The target is a DUF3231 family protein from Bacillus.

Target sequence: MLHYGEVFDIWSYLLAAQGAIASHQVFMNHTGDEDLKKFLESLIENDINSEIEELKTLLKVNGVALPPAPPERPVASIEDIPPGARINDAEIAAAVATGLAAGLVTCSQVMG

Starting minibinder sequence: DNDDDDDDTDDREGRRRIAKERIIRFLRELKQLLRRNIKDIVKDAKEDDDDGDDEAEEEAEERIRELFELLQMIMQFIMIYFRLQQ

Predicted starting complex, target first:
Amino acid sequence: MLHYGEVFDIWSYLLAAQGAIASHQVFMNHTGDEDLKKFLESLIENDINSEIEELKTLLKVNGVALPPAPPERPVASIEDIPPGARINDAEIAAAVATGLAAGLVTCSQVMG
Amino acid sequence: DNDDDDDDTDDREGRRRIAKERIIRFLRELKQLLRRNIKDIVKDAKEDDDDGDDEAEEEAEERIRELFELLQMIMQFIMIYFRLQQ
């Protein structure tokens, strides 16, 4: 059984993880680095999706309504993105690292 | 004649590639750590295990320290990669 603080933290994590799929799809449209792109694909398909399903099950068993999920972002060519609006690989890596770290802080709050 | 190529460009790209490899490696470490923590949360919620009374606080502090060390390493290599891109 989850306590009230754990419910909020897990619910908030799930909301953010669902949004992270969309944001990381945007990053995949921006990067020309195949290693980074493969990492982002794997992160979505093998880690974020799996975590979402596990946390959805956990919230449902505890009688908690699920947060909404935003729609996925379609594939787009970098040529359709104006140069001044593009995100470079270093910015993508920093954003991904920050998102993973935020998730780890949330986990520490639930477990602590 | 001054048509010799500048060898600094090749060395710079080599160092940039190494920095990129380090960034991706550390992102994988963060991903794996997060994956383990999520599985622990799900497991603990299912199994109602109550063994970690006093040590739970010390374990949480160690997890935060480990996270901070990983973040510092990733940010250092991101800064190296960004500088070499110019």

Every complex described here is a computed model, and every outcome is a prediction rather than a measurement.

The first step makes the binder swaps L27Y, N37D, L67F and I78V. On the target, L27 touches F39, V96 and A97; N37 touches C107 and M111; L67 meets A101 and L104; and I78 covers A90, A93 and A94. The set is predicted to impair binding greatly. No reliable pose emerges, perhaps because two new rings crowd a closely fitted surface.

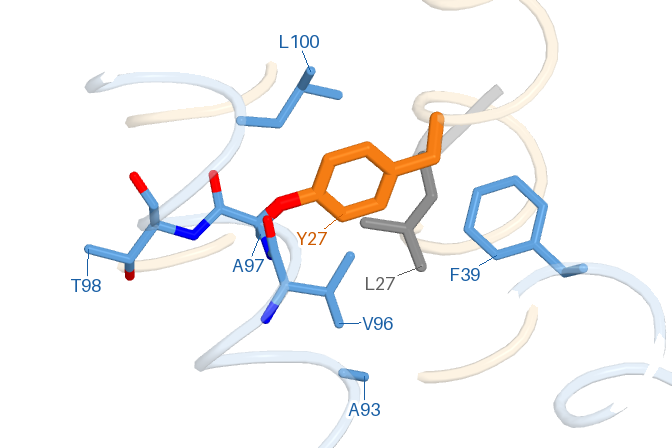
L27Y near target F39, V96 and A97, with the old side chain gray, the new one orange and target residues blue. The close-ups each come from a single predicted structure, whose polar contacts are dashed; the text follows the consensus of the predictions, so the two can differ.

Next come I38L, M75N, F82L and Q85K. Binder I38 sits among target Y13, E51, L55 and C107, and F82 rests on target A90, while M75 and Q85 only graze the surface. This is a far poorer predicted binder than the start. The model cannot place it confidently, leaving the responsible swap unknown.

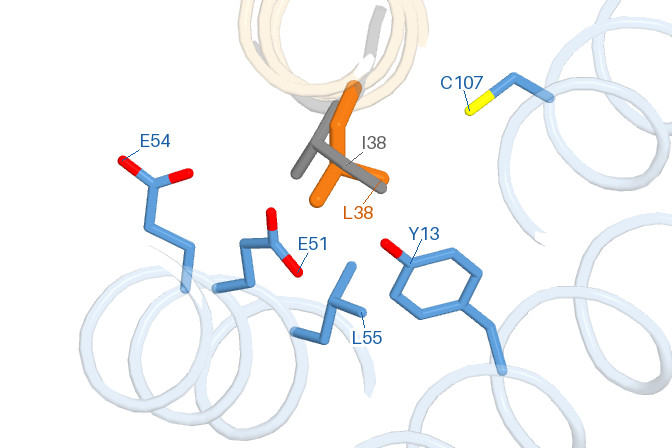
I38L among target Y13, E51, L55 and C107.

The third step combines L33I, R35Q, L71A and F82W. The old residues meet target L104, D47, A101 and A90, respectively, R35 through a salt bridge. The combination is expected to hurt. Although W82 adds target E91, I33 and A71 largely lose touch and Q35 offers only a hydrogen bond, so thinner packing and the lost charge pair are plausible causes.

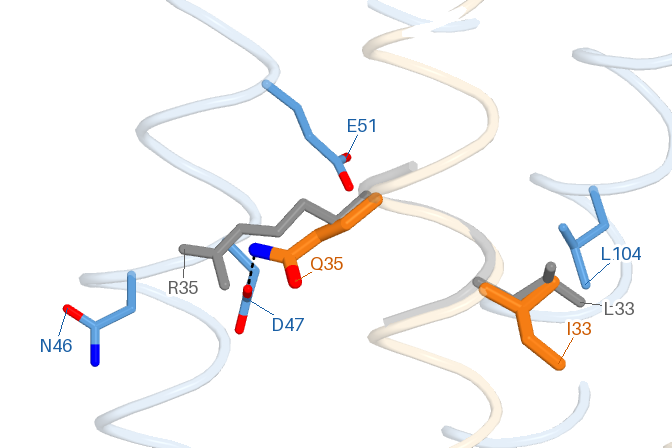
R35Q and L33I with target N46, D47 and L104.

L27I and L71R change two binder leucines, one against target F39, V96 and A97, the other against target A101. The variant is much less likely to bind, by the model. It has no dependable pose; a charge in a nonpolar patch could be costly, as could isoleucine's branching near the backbone.

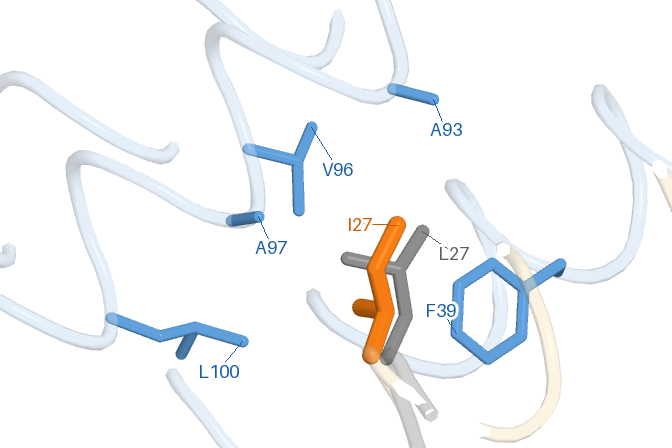
L27I beside target F39, V96 and A97.

K20E and I78L follow. Binder K20 forms salt bridges with target D33 and D35, and I78 lies over target A90, A93 and A94. The pair is predicted to be very harmful. The binder's placement becomes uncertain, and repulsion between glutamate and the aspartates is a reasonable suspect, though it is not tested alone.

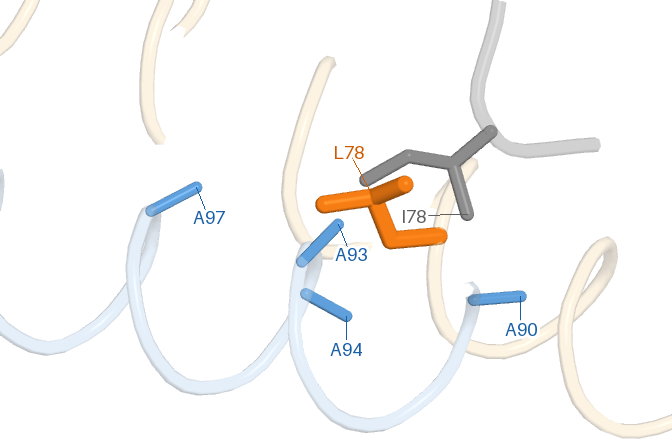
I78L, laid onto the earlier design's pose, near target A90, A93 and A94.

The sixth step tries R35Q, I41L, I74V and Q85H. Binder R35 pairs with target D47, I41 contacts target C107, V110 and M111, I74 meets target A97, and Q85 brushes target N88. The result is a poorer predicted binder. The salt bridge again becomes a hydrogen bond, L41 keeps only target V110, and V74 and H85 contribute little contact, suggesting a generally looser fit.

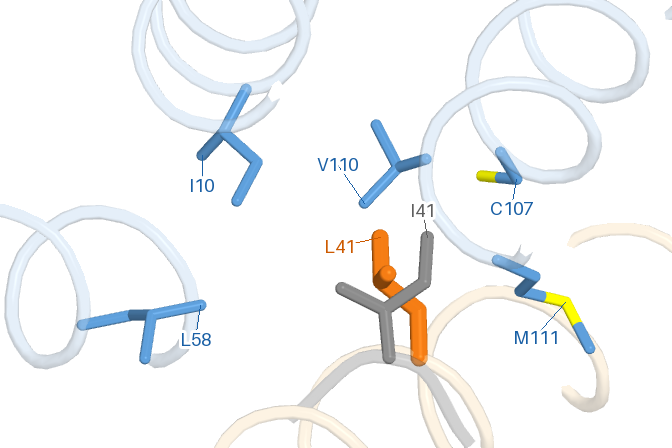
I41L with target C107, V110 and M111.

I23M, L30V, L34M and I41R all fall in the binder's first helix. I23 skims target A93, while L30, L34 and I41 follow the target helix from A97 to M111, with L34 also reaching target Y13. These swaps are expected to hurt badly. No convincing complex forms, possibly because arginine brings charge onto a hydrophobic surface while valine shortens a packing side chain.

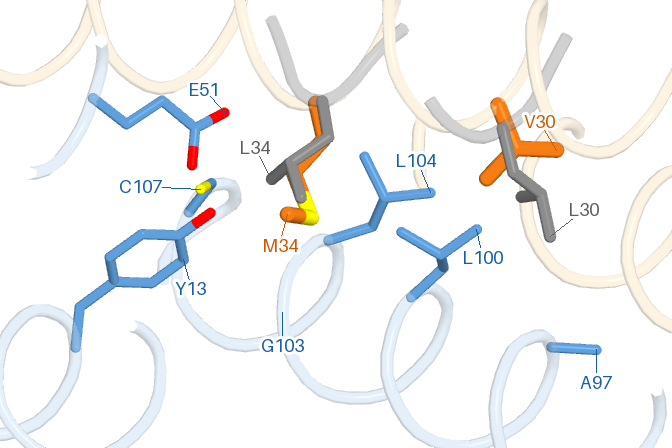
L34M and L30V near target Y13, A97, L100 and L104.

The eighth step brings R28S, L33Y, K39R and V42T. Binder R28 leans on target F39, L33 on target L104, and K39 pairs with target E54, which V42 lightly touches. The set is predicted to impair binding severely. With no trustworthy pose, contacts cannot explain why.

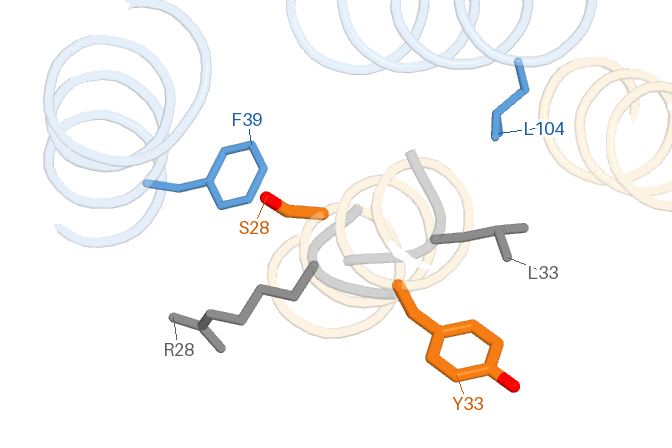
L33Y and R28S, laid onto the earlier design's pose, with target F39 and L104.

L33M and Y81K replace the binder leucine on target L104 and the tyrosine on target D89 and A90. This variant is a much poorer predicted binder. The model finds no settled arrangement. Lysine might seem suited to an aspartate, but losing the ring or the leucine's shape may matter more.

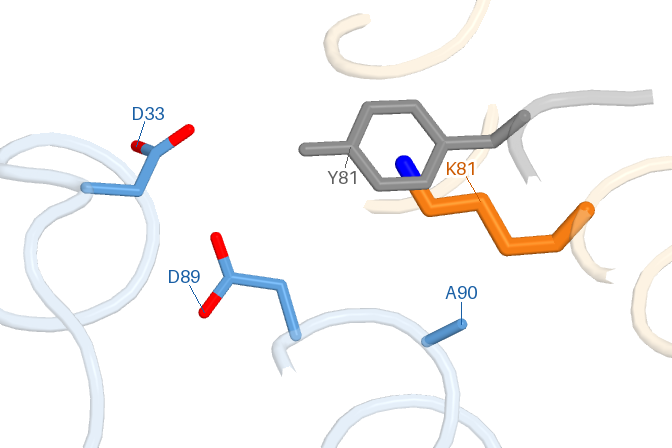
Y81K near target D33, D89 and A90.

The tenth step applies I38F, A45I, E57R and I78V to the starting design, still the current lead. Binder I38 occupies the site by target Y13 and L55, A45 touches target L58, E57 has no stable contact, and I78 covers target A90, A93 and A94. The set is predicted to improve binding, and all four swaps carry forward.

F38 keeps target Y13, E51 and L55 while trading C107 for E54, and I45 extends to target L2 and I10. Binder K20 shifts a salt bridge from target D35 to D89, and K31 loses its bridge to target D47. Fuller hydrophobic packing at positions 38 and 45 probably outweighs the faint contact left at V78, though no swap is isolated.

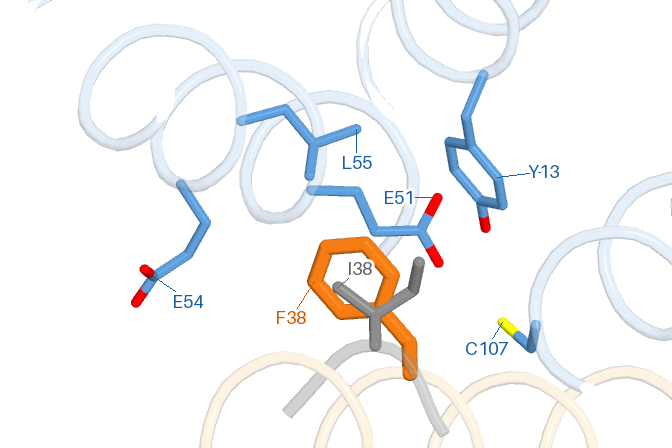
I38F among target Y13, E51, E54 and L55.

K31S and L33V are tried on this new lead, where K31 lies along target F39, L43 and D47, and L33 meets target L104. The pair is predicted to be harmful. S31 touches only target L100, and V33 loses steady contact. Lysine's long carbon chain may be useful packing material even without a salt bridge.

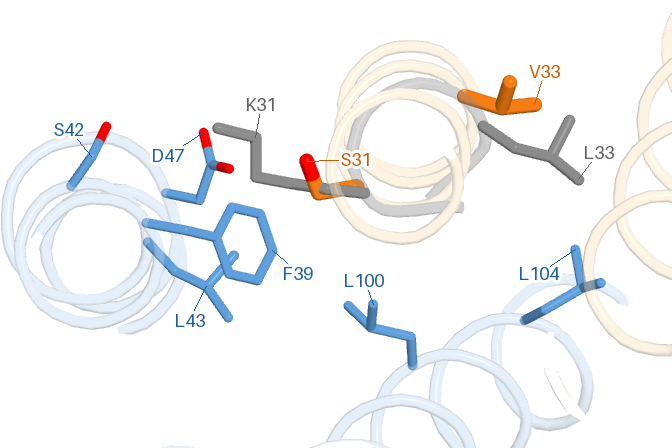
K31S and L33V with target F39, L43, D47, L100 and L104.

The twelfth step makes L33V, N37M, K46N and F82W. Binder L33 and N37 share target L104, with N37 also on target C107; K46 pairs with target E54; and F82 touches target A90 and E91. The variant is less likely to bind, by the model. V33 keeps its contact and M37 adds target S108, but N46 loses the salt bridge and W82 loses target E91, which may tip the balance.

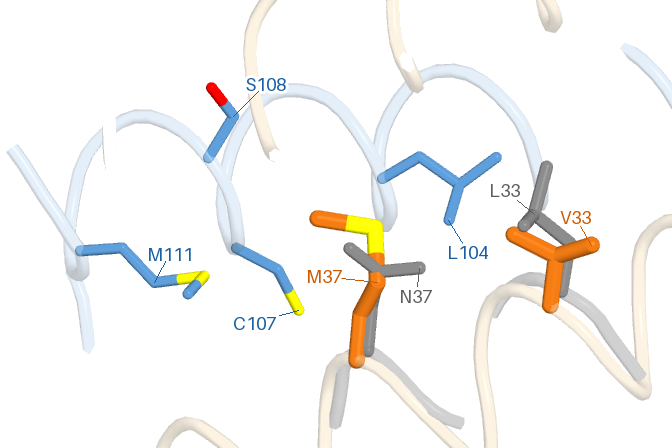
N37M and L33V beside target L104, C107 and S108.

L34A and L71F come next. Binder L34 nestles against target L100, G103 and L104, and L71 against target A97 and A101. The swaps are expected to hurt. A34 retains only target L104, and F71 only target A101. Since glycine has no side chain, target G103 probably leaves a hollow that leucine fills better than alanine.

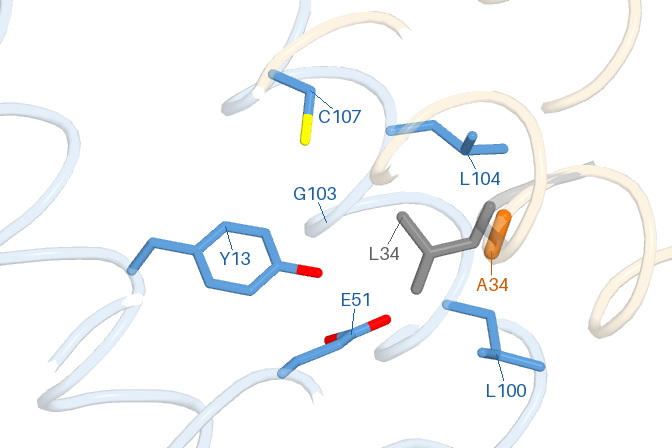
L34A opposite target L100, G103 and L104.

The fourteenth step pairs K20L with I41M. Binder K20 forms salt bridges with target D33 and D89, while I41 contacts target C107, V110 and M111. This is a far better predicted binder, and it becomes the current lead.

L20 still touches both aspartates, so charge pairing there appears dispensable. M41 keeps the old contacts and reaches target I10, plausibly because its unbranched, flexible chain extends farther. Nearby, binder N37 gains hydrogen bonds to target S108 and the backbone of target L104, and F38 picks up target C107. The region seems to seat more closely, but the two swaps cannot be credited separately.

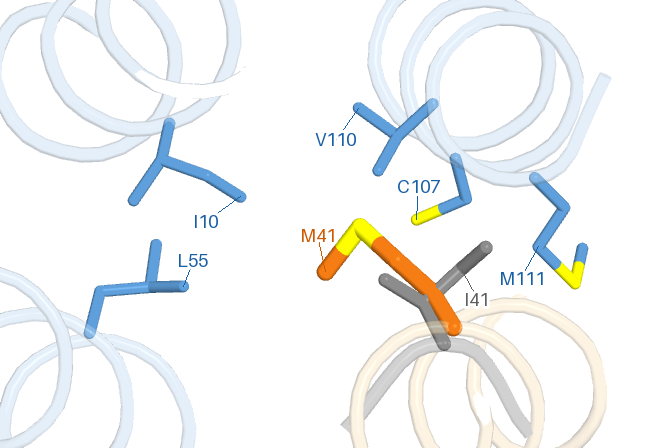
I41M with target I10, C107, V110 and M111.

L20N, I24L, L27F and I74F follow. Binder L20 touches target D33 and D89; I24, target D35 and L36; L27, target F39, A93 and A97; and I74, target A97. The set is predicted to be very harmful. N20 hydrogen bonds to target D33 and the other three broaden their contacts, yet binder R28, L71 and M75 lose packing, and binder D44 approaches the like-charged target E6. The larger rings may push the binder out of its seat.

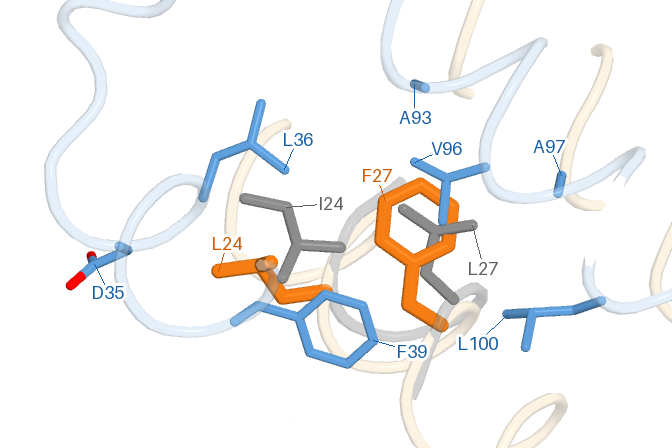
L27F and I24L near target D35, L36, F39 and A97.

The sixteenth step makes K31A and M79R. Binder K31 runs along target F39, L43 and D47, whereas M79 has no consistent partner. The pair is predicted to impair binding. A31 touches target F39 and L100 but misses L43 and D47, and binder N37 loses its hydrogen bonds. As with serine, shortening position 31 is the likelier cause.

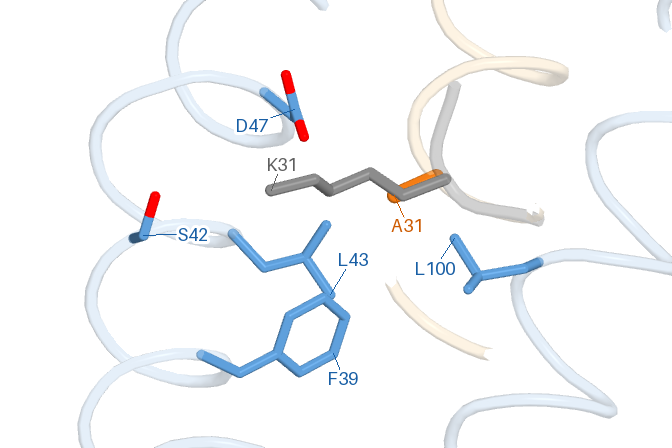
K31A with target F39, L43, D47 and L100.

The best design is therefore the one from step fourteen. It carries K20L, I38F, I41M, A45I, E57R and I78V, and is a far better predicted binder than the start.

Final sequence: DNDDDDDDTDDREGRRRIALERIIRFLRELKQLLRRNFKDMVKDIKEDDDDGDDEAREEAEERIRELFELLQMIMQFVMIYFRLQQ

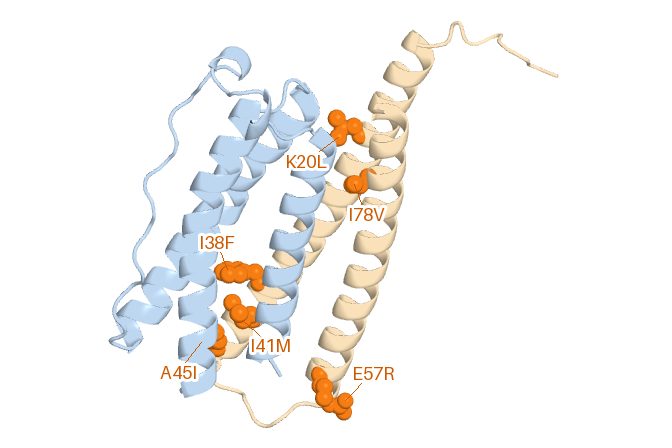
The final complex, with the target pale blue, the binder pale orange and side chains that differ from the start as orange spheres.

The predictions favor a binder whose two helices lay a mostly hydrophobic face along the target helix from A90 to M111. Binder L27, L30, L33, L34, L67, L71 and I74 supply medium-sized aliphatic packing there. Toward target L2, I10, Y13 and L58, the favored combination has more reach: an aromatic ring at binder position 38, methionine at 41 and isoleucine at 45. Around this core, the best model keeps binder N37 for hydrogen bonds, the long K31 for packing, and R35 and K46 to pair with target D47 and E54, while position 20 accepts leucine.

The predictions disfavor shortening binder positions 31 and 34, placing rings at 27, putting arginine at 41 or 71, and setting glutamate at 20 beside the target's aspartates. Each of these cautions is inferred from swaps made in combination.